# Antibody Fv variants against a DUF1667 domain-containing protein

The starting design was an antibody Fv that met its target, a DUF1667 domain-containing protein from Thomasclavelia ramosa, through the heavy-chain loops. All structures and binding effects described here were predicted by computation, not measured in a laboratory. Residues are numbered sequentially along each chain.

Target: MNDMEVIKLTCINCPLGCALEVRYIDEEYVVTGNRCIRGKKYALAEISNPTRILTTTIRVKNSPYMLSVKSNGGIAKDKIFECIQILKEIEVQAPISMNEIIVANILDSGIDIVATKSIGGDELYG

Starting design: VH: QVQLQQPGAELVKPGASVKVSCKASGYNIKISTIYWVKQRPGQGLEWIGRILVFEDKTNYNQKFKGKATLTVDKSSSTAYMQLSSLTSEDSAVYYCAIRAPRLYYTLEYWGQGTSVTVSS VL: DIVMTQSQKFMSTSVGDRVSVTCKASQNLGDRVAWYQQKPGQSPKALIYSASSRFSGVPDRFTGSGSGTDFTLTISNVQSEDLAEYFCQQALTYLLTFGAGTKLELK

Folding the sequences together gives this model.
């Protein structure tokens, strides 16, 4: 974000839905348009910590097929590649239930990686 | 099957250091979080520290900062704990343990333990 | 630090009995509690995670229950091989703390 850029947000922390503006002025972020401190805190968190839902696949032991997984919350954008590298090293063993936790608290994020489908034990070699 | 192999016993003199090994087999150490736990005779379990191998990051129980140093050799799948400036209070059994990725801070796999005896 | 309190250091039992080992946490853990069994001269063995889920190979007679601050490990139909020490552990944070242990002894 540069010094002249204005980021516009809508506060979700109260029914007023304040229209917020965030500017970078004199090496600090300045929030305007909030009617309470919660709107200011929301705006600062949103611009400083963008997150994304991660989706990928995991190896299944004794199977040519992969297990589809997703994060059950937003993972910090700058941590997505690290998460993918960890998940490439994971191998699961059937049976796996839909929504089962595959990796708890990935990178100490408070976010889990969960299965998006079930795999039964009879869907494997041997 | 997952195994954590530790030496059975170490006899050391006061003031010396000891380095306890923990060799993992049947488990991918690269993505492991390895915990170390102390148990004095007839007493409970005390957490020493952990090493997050992928992140190359360590966290210590405050009581053990300056006493314990945790490292890992990924190529040999071996974790190490070095205890320095040994005293009789350091005589205990020391375990390595691994938290499985699917678990919140529960230690699924445990080494057999290394009995460290500090005597003059 | 989260304090885990096991108020009973020793419990006497007989084969075939039902016993309950209790554990109280100093703060709300939700279900983030583990239970371990340790036999003399052996390393701890993980029994229970997430307060009530058994690890593979743990007999059905071991049951974990509770949430929040009060947790219980119940052993039904006690066998001679169950005579061991039992530890609870808070699994909410990486700053692990354990209960002091409860030793199950034969009457």
């Amino acid at each position: 974000m540069n010094d002249m850029e204005v980021i516009k947000l809508t506060c979700i922390n109260c029914p007023l839905g304040c229209a917020l503006e965030v500017r970078y002025i004199d090496e600090e972020y300045v929030v305007t348009g909030n009617r309470c401190i919660r709107g200011k805190k929301y705006a600062l968190a949103e611009i400083s910590n963008p997150t994304r839902i991660l989706t990928t696949t995991i190896r299944v032991k004794n199977s040519p097929y992969m297990l589809s997984v997703k994060s059950n919350g937003g993972i910090a954008k700058d941590k997505i590649f690290e998460c993918i590298q960890i998940l490439k090293e994971i191998e699961v063993q059937a049976p796996i239930s839909m929504n089962e936790i595959i990796v708890a608290n990935i990178l100490d994020s408070g976010i889990d990686i969960v299965a998006t489908k079930s795999i039964g034990g009879d869907e494997l070699y041997g | 099957q997952v195994q954590l192999q530790q030496p059975g016993a170490e006899l050391v003199k006061p003031g010396a250091s000891v380095k306890v090994s923990c060799k993992a087999s049947g488990y991918n150490i690269k993505i492991s979080t390895i915990y170390w736990v102390k148990q004095r005779p007839g007493q409970g379990l005390e957490w020493i520290g952990r090493i997050l191998v992928f992140e190359d990051k360590t966290n210590y129980n405050q009581k053990f900062k300056g006493k314990a140093t945790l490292t890992v050799d990924k190529s040999s799948s071996t974790a190490y704990m070095q205890l320095s400036s040994l005293t009789s209070e350091d005589s205990a059994v020391y375990y390595c343990a691994i938290r499985a990725p699917r678990l919140y801070y529960t230690l699924e796999y445990w080494g057999q333990g290394t009995s460290v005896t500090v005597s003059s | 630090d989260i304090v885990m309190t096991q108020s009973q250091k020793f419990m006497s039992t007989s084969v075939g009995d039902r016993v309950s080992v209790t554990c109280k946490a100093s703060q709300n853990l939700g279900d983030r509690v583990a239970w371990y069994q340790q036999k003399p001269g052996q390393s701890p063995k993980a029994l229970i995670y997430s307060a009530s889920s058994r690890f593979s190979g743990v007999p059905d007679r071991f049951t974990g229950s509770g949430s929040g601050t009060d947790f219980t490990l119940t052993i039904s139909n006690v066998q001679s091989e169950d005579l061991a020490e039992y530890f609870c552990q808070q699994a909410l944070t990486y700053l692990l703390t354990f209960g002091a242990g409860t030793k199950l002894e034969l009457k």

Heavy-chain I31 and F54 lay against a target helix and its end, spanning E82 to I90, while heavy-chain N28 hydrogen-bonded to target E89. In CDR-H2, R50 formed a salt bridge with target D108, and E55 rested against target L107. In CDR-H3, P101 made a backbone hydrogen bond with target A104, and Y104 and Y105 hydrogen-bonded to target D112 and N105, respectively. Each variant was built from and compared with the incumbent, the best design up to that point.

## The aromatic contacts of CDR-H2 and CDR-H3

Heavy-chain I31V+Y104H+Y105K likely made the Fv a much looser binder. It shortened the side chain touching target E89 and I90 and replaced both hydrogen-bonding tyrosines. The variant could not be placed reliably, so its new contacts were unknown.

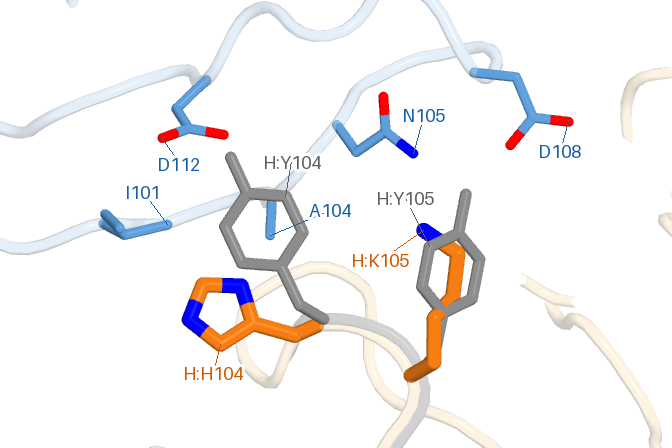
Heavy-chain Y104H+Y105K overlaid on the earlier pose, with old side chains gray, new ones orange and target residues, including A104, N105 and D112, blue. The close-ups each come from a single predicted structure, whose polar contacts are dashed; the text goes by what most predictions agree on, which may be fewer bonds.

For the heavy-chain L52I+K57F+Y105I variant, predicted affinity declined sharply, and no dependable pose emerged. L52 and K57 had only grazed target D108. An isoleucine side chain cannot reproduce the tyrosine's hydrogen bond to target N105, which may have contributed.

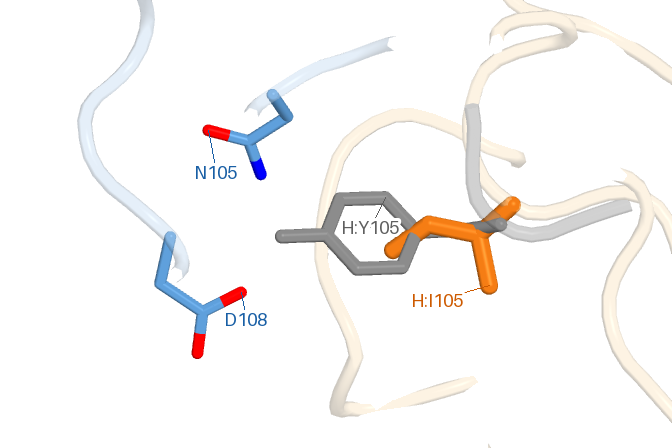
Heavy-chain Y105I overlaid on the earlier pose, near target N105 and D108.

Heavy-chain I31L+R102T+Y104T was flagged for a possible large affinity loss. Leucine changed the shape presented to target E89 and I90, and threonine was probably too short to reach target D112 as the tyrosine had. With the pose unresolved, neither explanation could be checked.

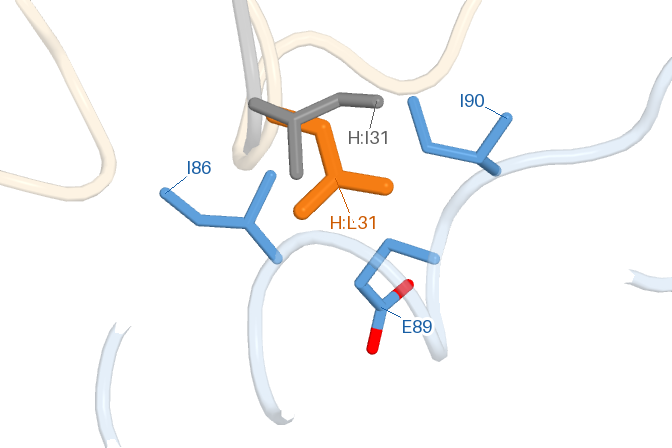
Heavy-chain I31L overlaid on the earlier pose, beside target I86, E89 and I90.

Heavy-chain F54L+Y105K was a large predicted loss for binding, again without a credible pose. It removed both the ring lying against target E82, Q85 and I86 and the tyrosine bonded to target N105, perhaps weakening two separate patches at once.

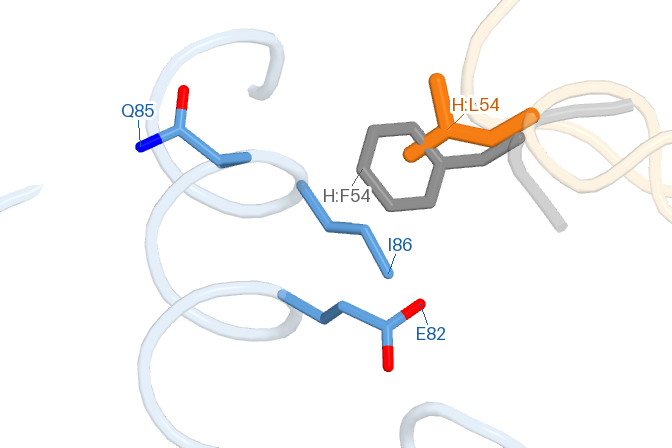
Heavy-chain F54L overlaid on the earlier pose, beside target E82, Q85 and I86.

## CDR-H3 and the target loop

As a result of heavy-chain F54V+R102T, predicted affinity decreased. Valine kept target E82 and I86 and reached L107 but lost Q85, while threonine, like the arginine, only brushed the target loop. New polar contacts, including a salt bridge from heavy-chain E55 to target K79, apparently did not compensate.

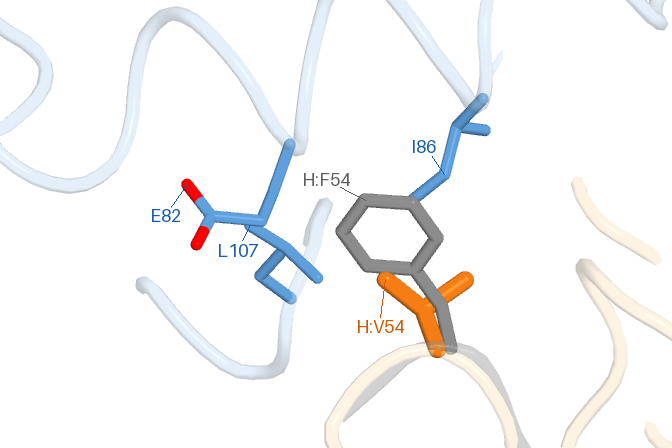
Heavy-chain F54V near target E82, I86 and L107, with the old binder overlaid on the new pose.

Heavy-chain N28R+R102F likely loosened binding. Asparagine had hydrogen-bonded to target E89, including its backbone, and R102 had lightly touched target I101 through A104. Arginine at 28 could in principle pair with the glutamate, but the pose was too uncertain to show this.

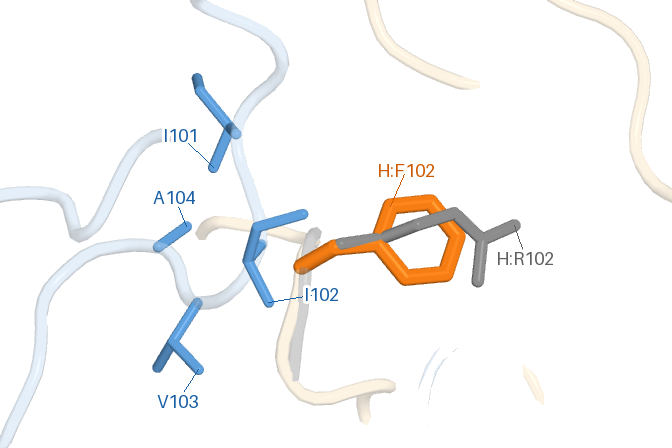
Heavy-chain R102F beside target I101, I102, V103 and A104.

For the heavy-chain P101V+L103F+Y104F variant, modelled affinity declined. Valine preserved the contacts with target V103 and A104, F103 stayed marginal, and heavy-chain R102 gained a salt bridge to target E100. F104 still lay against target D112 but lacked the hydroxyl to bond with it, a plausible cost beside a charged group.

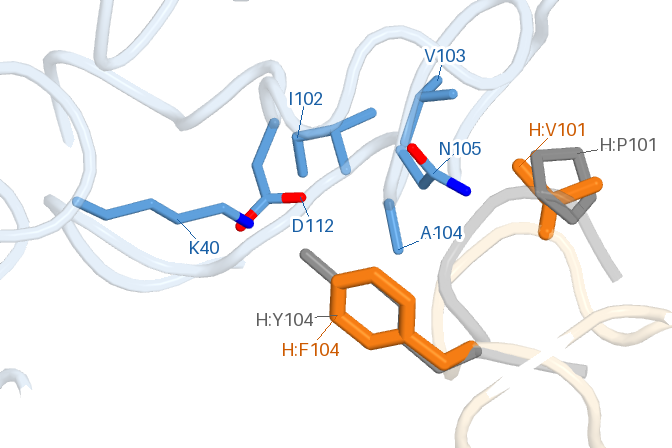
Heavy-chain P101V+Y104F near target V103, A104, N105 and D112, with the old binder overlaid on the new pose.

## CDR-H1 and CDR-H2 at the target helix

Heavy-chain I31A+L52I+F54N was flagged for a possible steep drop in affinity and could not be docked with confidence. A small alanine and a polar asparagine would be expected to cover target I90 and I86 less well than the original hydrophobic side chains.

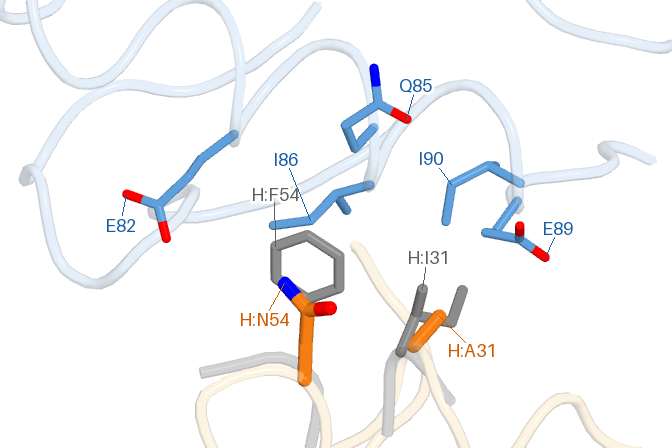
Heavy-chain I31A+F54N overlaid on the earlier pose, along target E82, Q85, I86, E89 and I90.

Heavy-chain R50Y+F54L was a major predicted loss for binding. Tyrosine lacks the charge that had paired with target D108, and leucine offers the helix less surface than phenylalanine. No reliable pose was available to distinguish these costs.

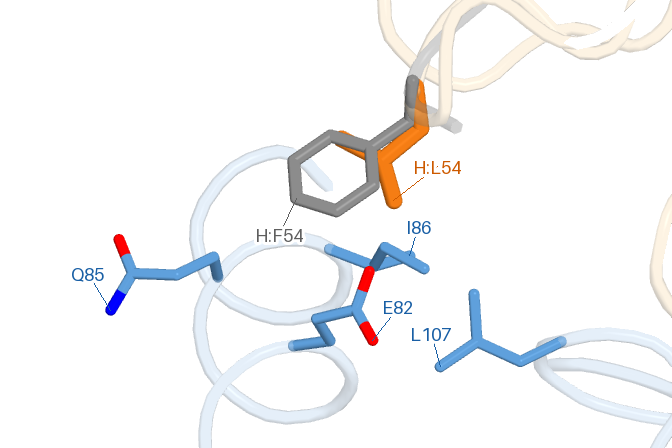
Heavy-chain F54L overlaid on the earlier pose, near target E82, Q85, I86 and L107.

With heavy-chain I31V+F54V and light-chain D31N, predicted affinity fell sharply and the binding mode became uncertain. Light-chain D31 had made no consistent target contact, so shrinking both helix-facing side chains was the likelier cause.

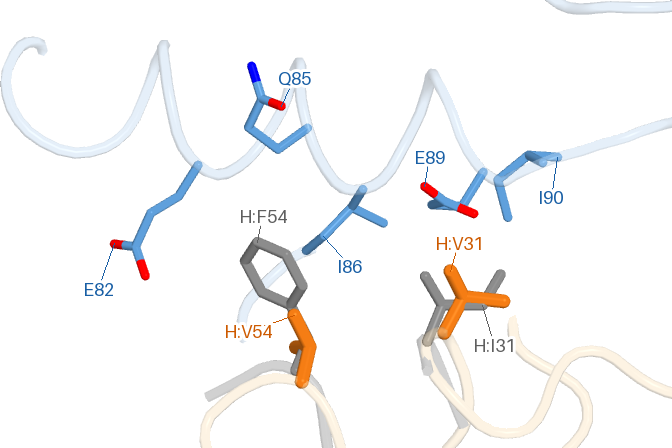
Heavy-chain I31V+F54V overlaid on the earlier pose, along target E82, Q85, I86, E89 and I90.

## The middle of CDR-H3

Heavy-chain R102M+L103V likely left binding neither tighter nor looser. Both positions touched the target only lightly before and after, which may explain the tolerance. Heavy-chain P101 lost contact with target V103, while heavy-chain Y104 gained a hydrogen bond to the backbone of target G110. The starting design remained the incumbent.

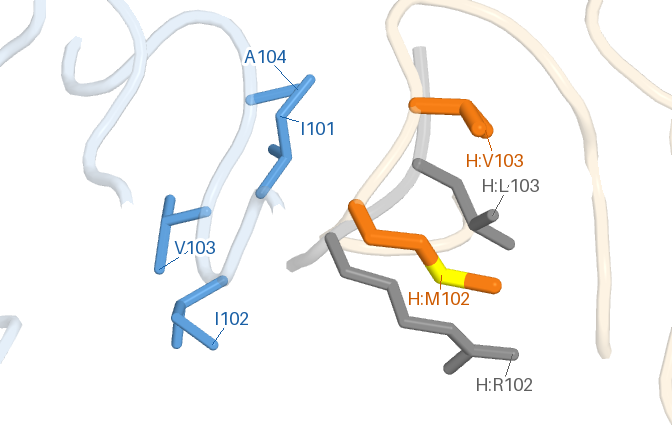
Heavy-chain R102M+L103V beside target I101, I102, V103 and A104.

For the heavy-chain R102V+L103I+Y104M variant, predicted affinity declined steeply, with no trustworthy pose. Since positions 102 and 103 had just tolerated other residues, suspicion fell on methionine, which could not replace the tyrosine's bond to target D112. Its effect was not isolated, however.

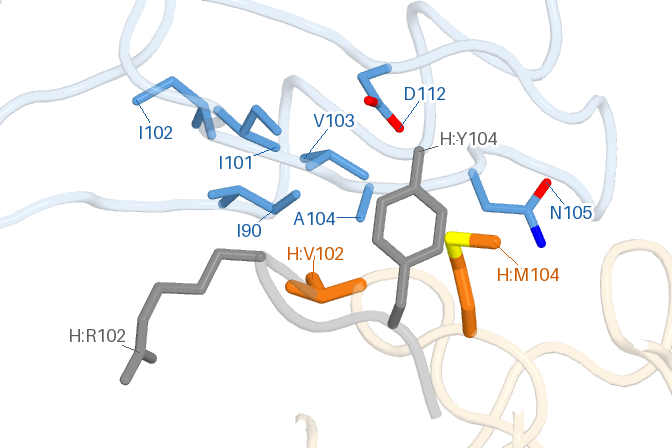
Heavy-chain R102V+Y104M near target I101, A104, N105 and D112.

Heavy-chain F54L+R99K+R102F was flagged for a possible affinity loss. Leucine touched the same target residues as phenylalanine, E82, Q85 and I86, and the other two positions remained marginal. The contacts did not explain the result.

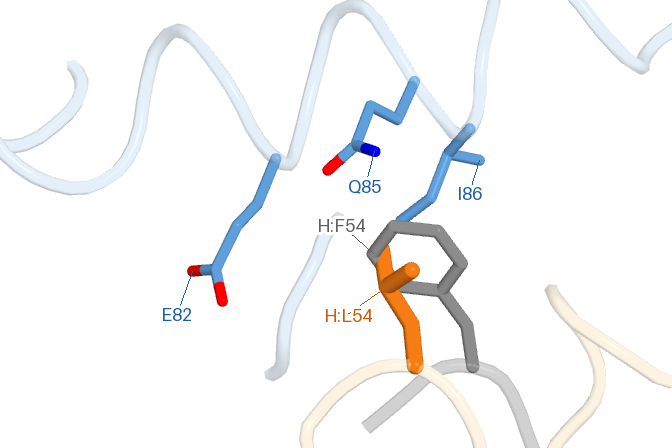
Heavy-chain F54L against target E82, Q85 and I86.

## Contacts around target I90, L107 and D112

Heavy-chain E55L+Y104R was a large predicted gain for binding and became the incumbent. Leucine replaced a charged side chain against hydrophobic target L107, and heavy-chain L52 and F54 now also closed around that residue. Arginine exchanged the tyrosine's contacts for a salt bridge with target D112. Better nonpolar burial and charge pairing were both plausible causes, and their shares could not be separated.

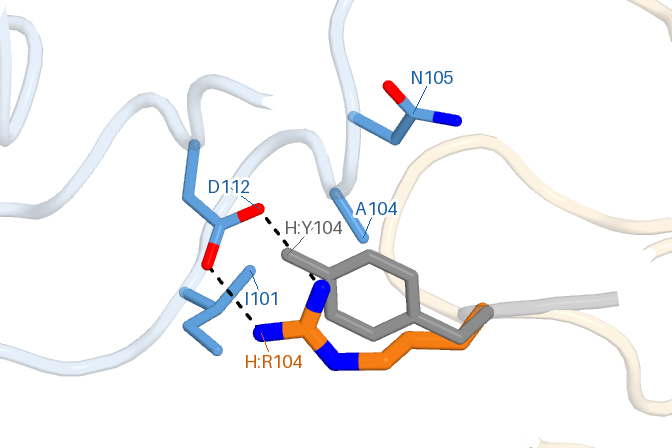
Heavy-chain Y104R near target I101, A104, N105 and D112.

As a result of heavy-chain I31V+F54S+L55H, predicted affinity dropped far below the new incumbent's, and the pose became unreliable. I31 had covered target I86, E89 and I90, while F54 and L55 had both met target L107. Smaller or more polar replacements probably undid that hydrophobic cover.

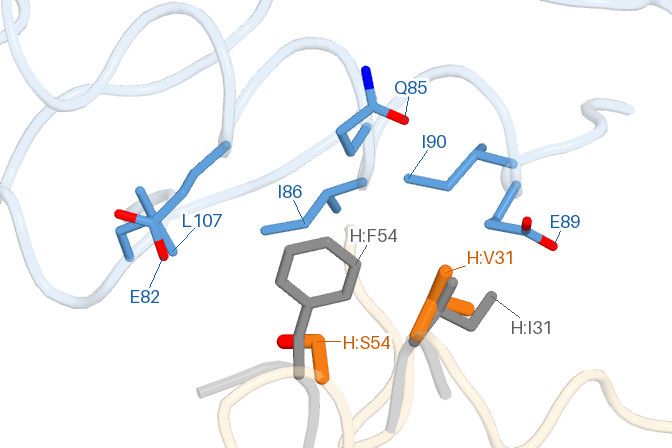
Heavy-chain I31V+F54S overlaid on the earlier pose, near target I86, E89, I90 and L107.

Heavy-chain T58I+P101L+R104P likely made the Fv a tighter binder and was carried forward, with L55 retained. L101 kept the contacts with target V103 and A104 and also reached I90, which the shorter valine had not. P104 rested against target A104 and gave up the salt bridge to D112, so that pairing appeared dispensable here. Position 58 stayed off the target.

Elsewhere, heavy-chain R99 bonded to the backbone of target A104, heavy-chain R102 engaged target E100 and I101, and heavy-chain F54 lost target E82. Added hydrophobic contact and a better-seated CDR-H3 may together account for the improvement.

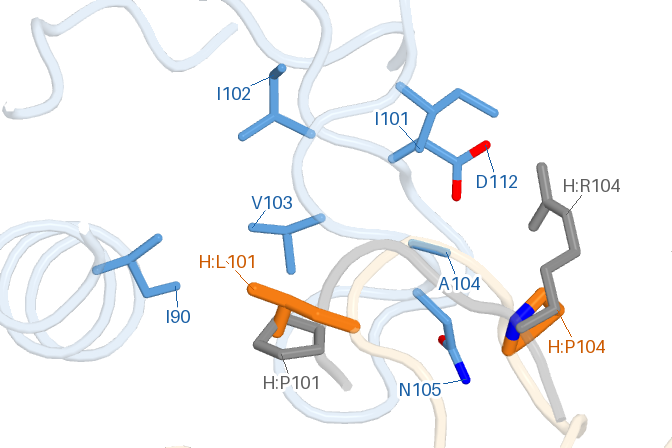
Heavy-chain P101L+R104P near target I90, V103, A104 and D112.

For the heavy-chain I31V+V53P+R99M variant, predicted affinity declined relative to that incumbent. Valine retained target I86, E89 and I90, but methionine lost the hydrogen bond to the backbone of target A104. P53 made no consistent target contact, yet may have distorted CDR-H2, since neighbouring L52 lost its hold on target L107 and D108.

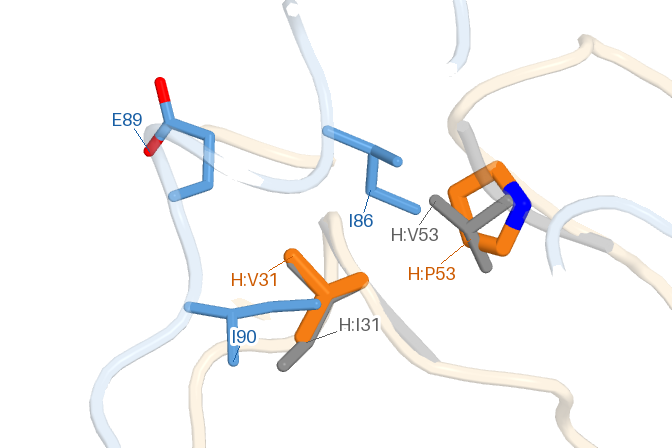
Heavy-chain I31V+V53P with target I86, E89 and I90.

## The complete interface

The best design carried heavy-chain E55L+T58I+P101L+Y104P. It had a confidently modelled interface and was predicted to bind far better than the starting design.

Final design: VH: QVQLQQPGAELVKPGASVKVSCKASGYNIKISTIYWVKQRPGQGLEWIGRILVFLDKINYNQKFKGKATLTVDKSSSTAYMQLSSLTSEDSAVYYCAIRALRLPYTLEYWGQGTSVTVSS VL: DIVMTQSQKFMSTSVGDRVSVTCKASQNLGDRVAWYQQKPGQSPKALIYSASSRFSGVPDRFTGSGSGTDFTLTISNVQSEDLAEYFCQQALTYLLTFGAGTKLELK

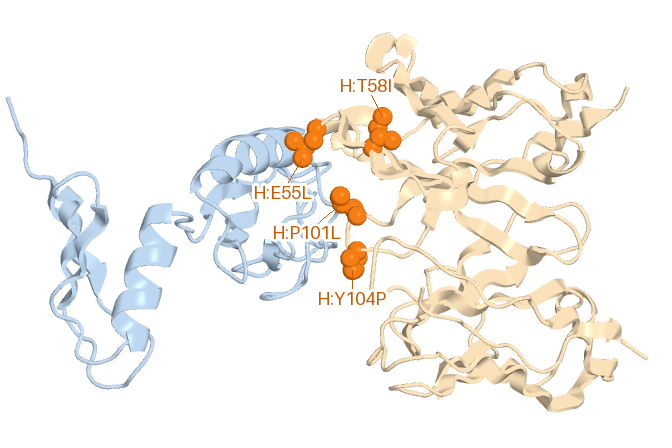
The final complex, with the target pale blue, the binder pale orange and side chains that differ from the start as orange spheres.

The predictions favored hydrophobic cover over target I86, I90, V103 and L107, supplied by heavy-chain I31, L52, F54, L55 and L101. Around it, they favored basic side chains facing the target's acids: heavy-chain K30 at E89, R50 and K57 at D108, and R102 at E100. Along the target loop, heavy-chain R99 and the L101 backbone hydrogen-bonded to A104, and heavy-chain Y105 to N105. Heavy-chain 104 appeared in improved variants as either arginine, paired with target D112, or proline, against target A104.

The predictions argued against replacing heavy-chain I31, F54 or Y105, since every variant that did so fared worse, and against removing the arginine at 50 or 99. Because substitutions always came in groups, these preferences remain inferences. Overall, the modelled target favored well-covered hydrophobic residues with complementary charges and hydrogen bonds around them.